Engineer: A phenylalanine on one strand of our target, a YxeA family protein, lies against the starting nanobody.

The target sequence is: MFKDQAYTQIKGEGKLDNQHKQYEYTLPAYNEKGEEIQLTFSKFGEDQFKQGAYLRLYMKDKDGKKVVTSYEEVKKEELPDKVKEKLQATP

The starting binder is: EVQLVESGGGLVQPGRSLTLSCAASGSSSYFIVMGWYRQAPGKQRELVAAIQGDKTVYADSVKGRFTISRDNAKNSIYLQMNSLRPEDTALYYCARRSGPPGAETYWGQGTQVTVSS

How do they meet?

Analyst: That residue is target Phe44, surrounded by binder Val33, Ala50, Gln52, Lys55 and Val57. Numbering is sequential along each chain, with no antibody scheme. Every structure here is predicted, and every binding verdict is computed from those structures, not measured. Each variant is made from and compared with the template, the best design so far.

Engineer: Take binder swaps Pro101Thr and Ala103Val in CDR3. Pro101 rests on target Glu24, while Ala103 has no steady contact. Does binding survive intact?

Analyst: Yes, it is predicted to be about the same, so the template stays. Thr101 lies against target Val67 and Val68, Val103 grazes Val67, and binder Pro100 gains a backbone hydrogen bond with target Ser42, all without a clear benefit.

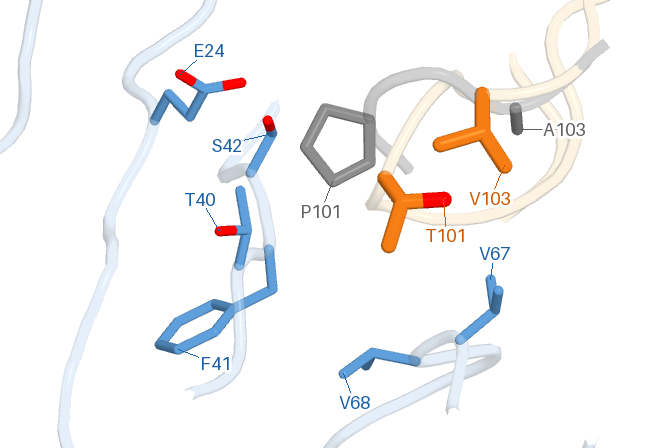
Pro101Thr and Ala103Val near target Glu24, Val67 and Val68, with old side chains gray, new ones orange and target residues blue. These views use one predicted model apiece and draw its polar contacts as dashes; the discussion ignores those that don't recur across predictions.

Engineer: Now Lys55Arg with Pro101Ala. Lys55, in CDR2, lies on target Phe44, hydrogen-bonds to its backbone and forms a salt bridge with Asp47, close to the like-charged Lys43. Summarise the consequence.

Analyst: Essentially unaltered predicted binding, and the template stays. Arginine, also long and positive, reproduces lysine's contacts, which probably explains the tolerance. Ala101 touches target Val68 instead of Glu24.

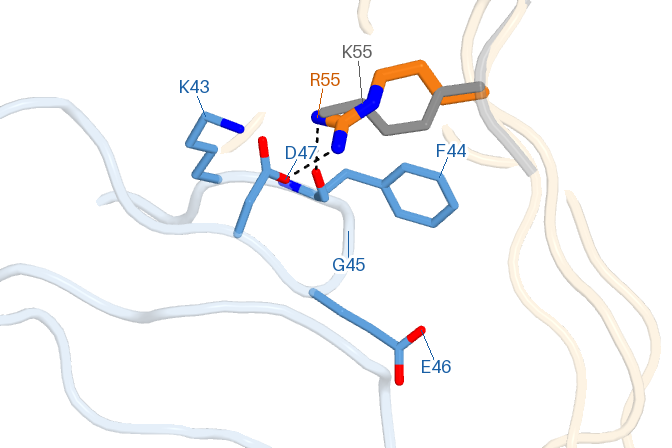
Lys55Arg beside target Lys43, Phe44 and Asp47.

Engineer: Phe31, in CDR1, sits against target Ser70 and Tyr71, and Gln52, in CDR2, against Phe44. Should Phe31Asn with Gln52Tyr bind worse than the template?

Analyst: Yes, far worse by prediction. No reliable binding arrangement emerges. Losing the ring at 31 or crowding target Phe44 could be responsible.

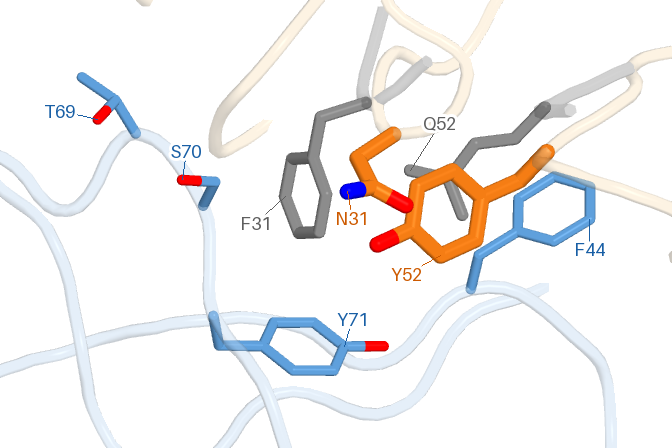
Phe31Asn and Gln52Tyr with target Phe44, Ser70 and Tyr71.

Engineer: Thr56, in CDR2, only brushes target Phe44, and Pro101 still meets Glu24. Does the Thr56Phe, Pro101Asn variant hold on as well as before?

Analyst: Yes, and even better in the model, so it becomes the template. Phe56 has no steady contact, and Asn101 only skims target Val67 and Val68. Binder Pro100 gains contacts with target Ser42 and Tyr71, but it does so in the first variant too, so the contacts leave the gain unexplained.

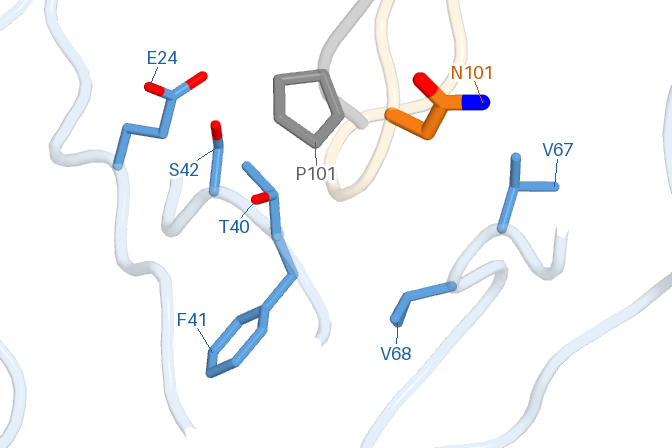
Pro101Asn near target Glu24, Ser42, Val67 and Val68.

Engineer: Might Phe31Tyr with Ser98Tyr bind more poorly? Phe31 covers target Ser70 and Tyr71, and Ser98, in CDR3, just reaches Thr69.

Analyst: Yes, much poorer binding is expected. Tyr31 keeps those contacts and adds a hydrogen bond to the Tyr71 backbone, while Tyr98 still hardly meets Thr69. These contacts do not account for the drop.

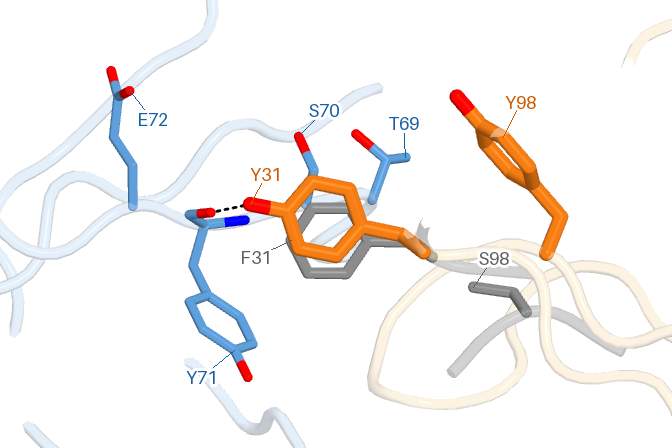
Phe31Tyr and Ser98Tyr beside target Thr69, Ser70 and Tyr71.

Engineer: Phe31Ile replaces that same ring, and Tyr58Glu changes a CDR2 residue that grazes target Lys21. Does binding survive intact?

Analyst: No, it is predicted to weaken sharply. Both new residues keep the old partners, but binder Pro100 loses its backbone bond with target Ser42. A branched side chain replacing a flat ring may shift the fit, though Glu58 could also contribute.

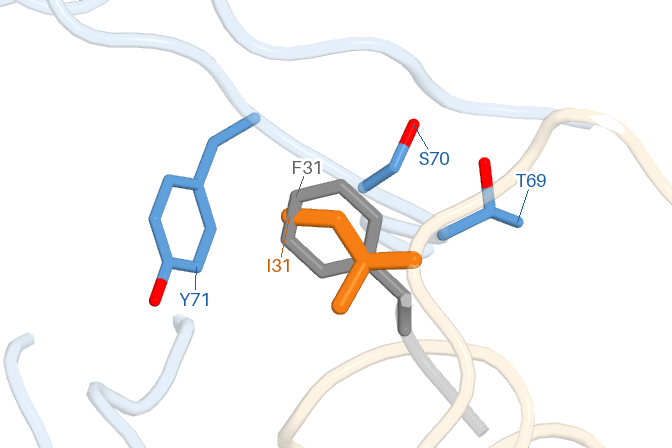
Phe31Ile against target Thr69, Ser70 and Tyr71.

Engineer: Val33, in CDR1, touches target Phe44, and Arg97, in CDR3, hydrogen-bonds to Gln22. Summarise the effect of Val33Pro with Arg97Glu.

Analyst: Greatly reduced predicted binding, with no dependable placement of the binder. Proline may distort the backbone beside Phe44, and the charge reversal may disrupt the Gln22 contact.

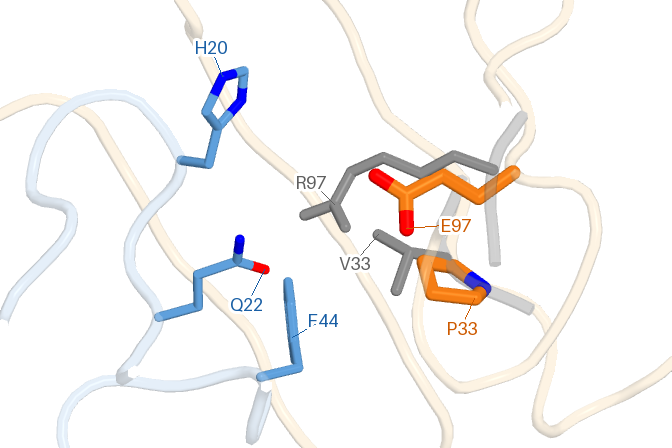
Arg97Glu and Val33Pro laid onto the earlier design's pose, with target His20, Gln22 and Phe44.

Engineer: Should Gln52Val with Asn101Met bind worse than the template? Gln52 leans on target Phe44, and Asn101 skims Val67 and Val68.

Analyst: Yes, the prediction is far worse, and the pose is uncertain. Short, branched valine may fit Phe44 poorly, but methionine's part cannot be separated.

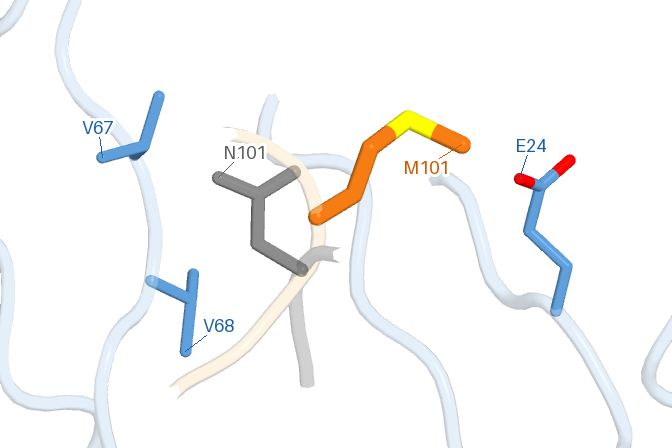
Asn101Met laid onto the earlier design's pose, near target Glu24, Val67 and Val68.

Engineer: At those same contacts, does Gln52Asp with Asn101Gly hold on as well?

Analyst: No, it is modelled to hold far less well, again without a settled pose. Aspartate is shorter and charged, and glycine loosens a loop, so either might upset the fit.

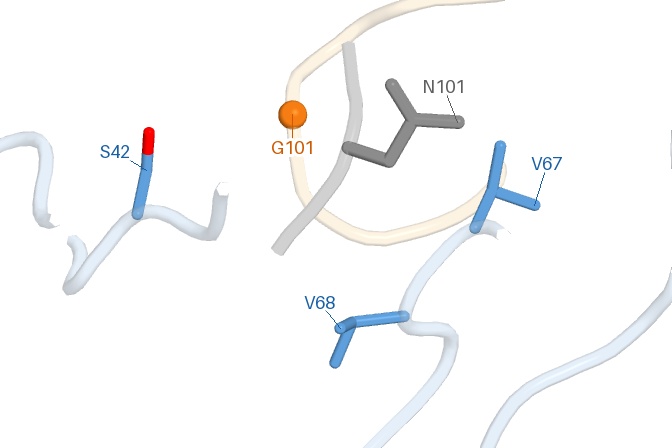
Asn101Gly laid onto the earlier design's pose, near target Ser42, Val67 and Val68.

Engineer: Arg97Trp replaces the partner of target Gln22, and Asn101Thr alters the light touch on Val67 and Val68. Might this variant bind more poorly?

Analyst: No, it is expected to bind better, and it becomes the template. Trp97 keeps a hydrogen bond to Gln22 and lies against target His20, which binder Tyr37 and Leu47 release. Thr101 hydrogen-bonds to the Val68 backbone through both its backbone and its side chain. Binder Gly99 now bonds to Gln22, and Tyr37 to the backbone of target Gln19. CDR3 seems better anchored, though neither swap earns the credit alone.

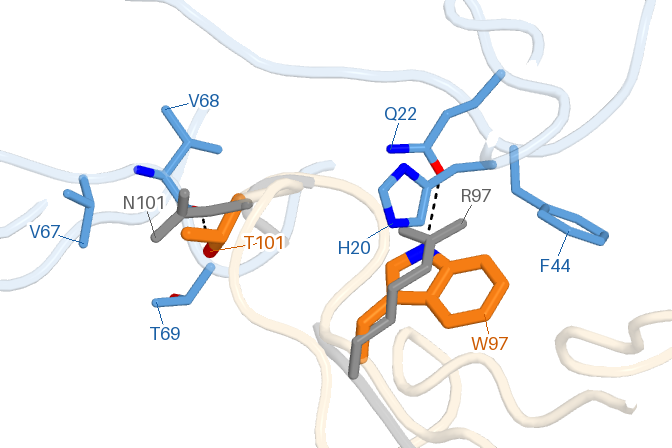
Arg97Trp and Asn101Thr with target His20, Gln22 and Val68.

Engineer: Val57, in CDR2, contacts target Lys21 and Phe44, and Trp97 contacts His20 and Gln22. Does binding survive Val57Leu with Trp97Val intact?

Analyst: No, predicted binding falls steeply, with no trustworthy pose. Valine lacks tryptophan's ring and hydrogen-bond donor, and leucine may be too long beside Phe44.

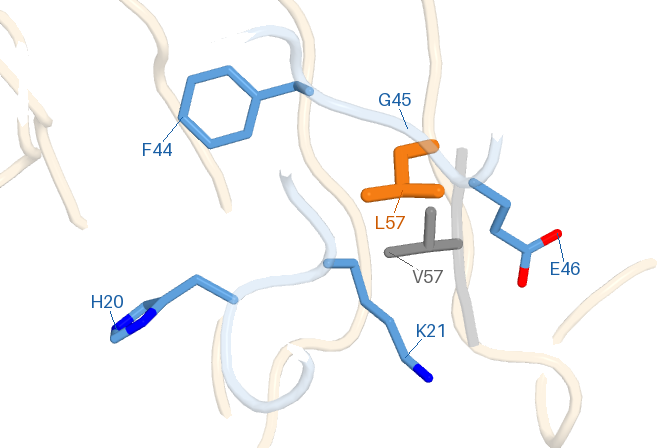
Val57Leu near target Lys21, Phe44 and Gly45.

Engineer: Summarise the consequence of Phe31Ile with Val57Ile. The old residues meet target Ser70 and Tyr71, and Lys21 and Phe44, respectively.

Analyst: Much reduced binding in the model. Ile57 keeps its partners, but Ile31 sits on target Thr69 and Ser70, leaving Tyr71. Binder Gly99 and Thr101 lose their backbone bonds to the target. Both Ile31 variants lose CDR3 bonds, hinting that the ring helps seat that loop.

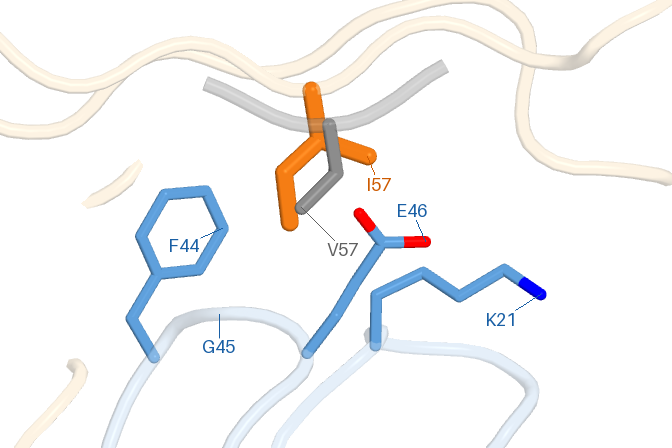
Val57Ile beside target Lys21 and Phe44.

Engineer: Should Phe31Tyr with Lys55Trp bind worse than the template? Phe31 rests on target Ser70 and Tyr71, and Lys55 lies on Phe44 and bonds to its backbone.

Analyst: Yes, it is computed to be far worse, with no clear docking position. Tryptophan may not reach the backbone as lysine and arginine do, though Tyr31 also features in an earlier large loss.

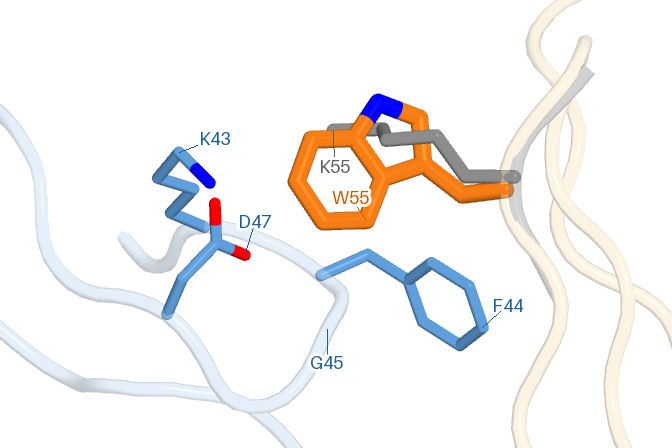
Lys55Trp laid onto the earlier design's pose, with target Lys43, Phe44 and Asp47.

Engineer: Phe56 has no steady partner, while Trp97 engages target His20 and Gln22. Does Phe56Asn with Trp97Met hold on as well as before?

Analyst: No, far less well by prediction. Neither new residue makes steady contact, and binder Gly99 and Pro100 lose their backbone bonds to the target. Flexible methionine probably cannot stand in for the rigid, hydrogen-bonding ring, although that swap is not isolated.

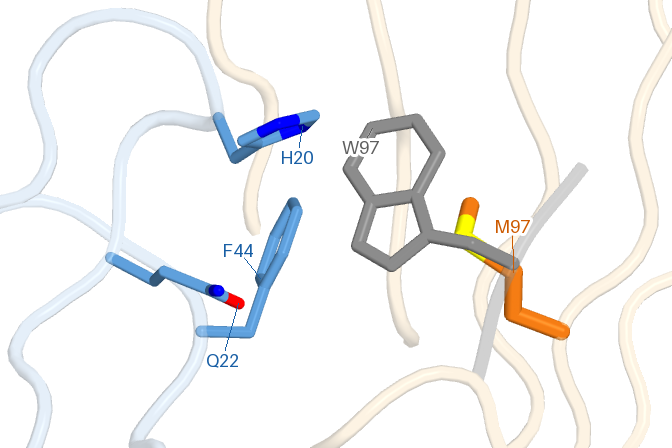
Trp97Met near target His20, Gln22 and Phe44.

Engineer: Trp97Tyr changes that ring too, alongside Pro100Tyr. Pro100 pairs backbones with target Ser42 and nestles against Val68, Thr69 and Tyr71. Might binding be poorer?

Analyst: Yes, much poorer binding is expected. Tyr97 touches target His20 and bonds to its backbone, but misses Gln22. Tyr100 moves to target Lys62 and Val67, and binder Lys55, Gly99 and Thr101 lose hydrogen bonds. Tyrosine may be too large for proline's niche.

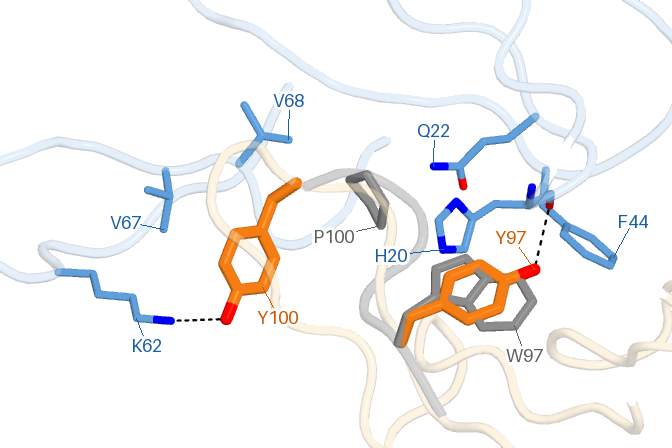
Pro100Tyr and Trp97Tyr, with the old binder laid onto the new pose, near target His20, Gln22, Lys62 and Val67.

Engineer: Phe56 lacks steady contact, and Ser98 brushes target Thr69. Does binding survive Phe56Thr with Ser98Asn intact?

Analyst: Yes, and it is predicted to improve, making this the template. Asn98 hydrogen-bonds to the Thr69 backbone, plausibly because it reaches farther than serine. Thr56 has no steady contact, but neighbouring Lys55 regains its salt bridge with target Asp47, so either swap may help.

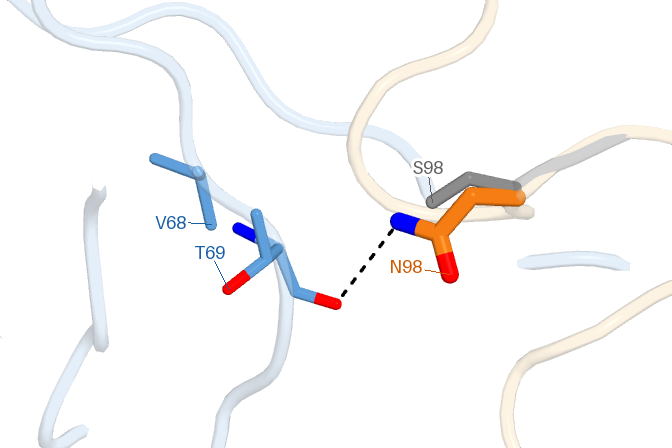
Ser98Asn beside target Val68 and Thr69.

Engineer: Should Phe31Ser with Asn98Gln bind worse than the template? They replace the ring on target Ser70 and Tyr71 and the amide bonded to Thr69.

Analyst: Yes, far worse in the prediction. Both new residues bond to the Thr69 backbone, but the ring's packing is gone, as are the backbone bonds from binder Gly99 and Thr101. This again suggests that Phe31 supports CDR3.

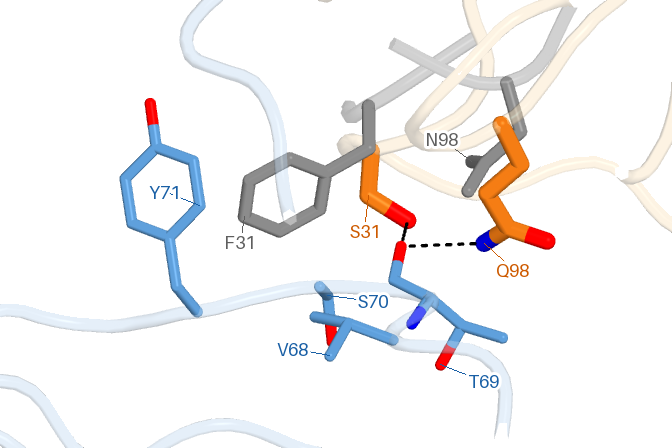
Phe31Ser and Asn98Gln with target Thr69, Ser70 and Tyr71.

Engineer: Which design comes out best overall?

Analyst: The one carrying Arg97Trp, Ser98Asn and Pro101Thr, with position 56 back to threonine. It is predicted to bind far better than the start, with a confidently modelled interface.

Its sequence is: EVQLVESGGGLVQPGRSLTLSCAASGSSSYFIVMGWYRQAPGKQRELVAAIQGDKTVYADSVKGRFTISRDNAKNSIYLQMNSLRPEDTALYYCARWNGPTGAETYWGQGTQVTVSS

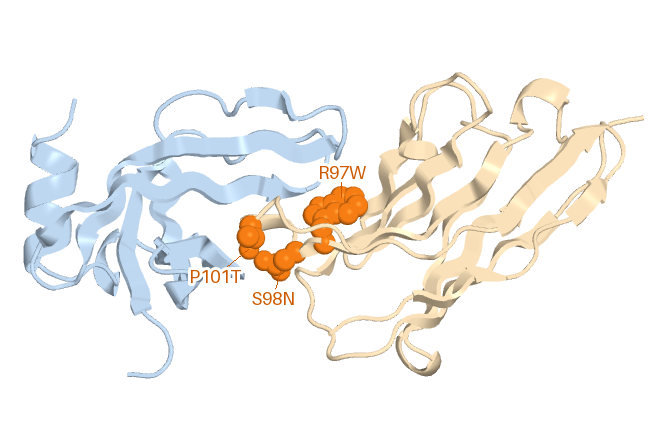
The final complex, with the target pale blue, the binder pale orange and side chains that differ from the start as orange spheres.

Engineer: What does this target want from a binder?

Analyst: The predictions favor close packing around target Phe44, from binder Val33, Ala50, Gln52 and Val57, plus a long positive side chain at 55 that reaches target Asp47. They favor phenylalanine at 31 against target Ser70 and Tyr71, and tryptophan at 97, touching His20 and Phe44 while bonding to Gln22.

Further along CDR3, they favor hydrogen bonds to the target's backbone: Asn98 to Thr69, compact Pro100 to Ser42, and Thr101 to Val68. Binder Glu104 keeps its salt bridge with target Lys62.

They argue against replacing Phe31, Gln52, Val57 or Trp97, even with similar residues, and against bulky rings at 55, 98 or 100. Those warnings come from paired swaps, so the blame on any single residue remains an inference.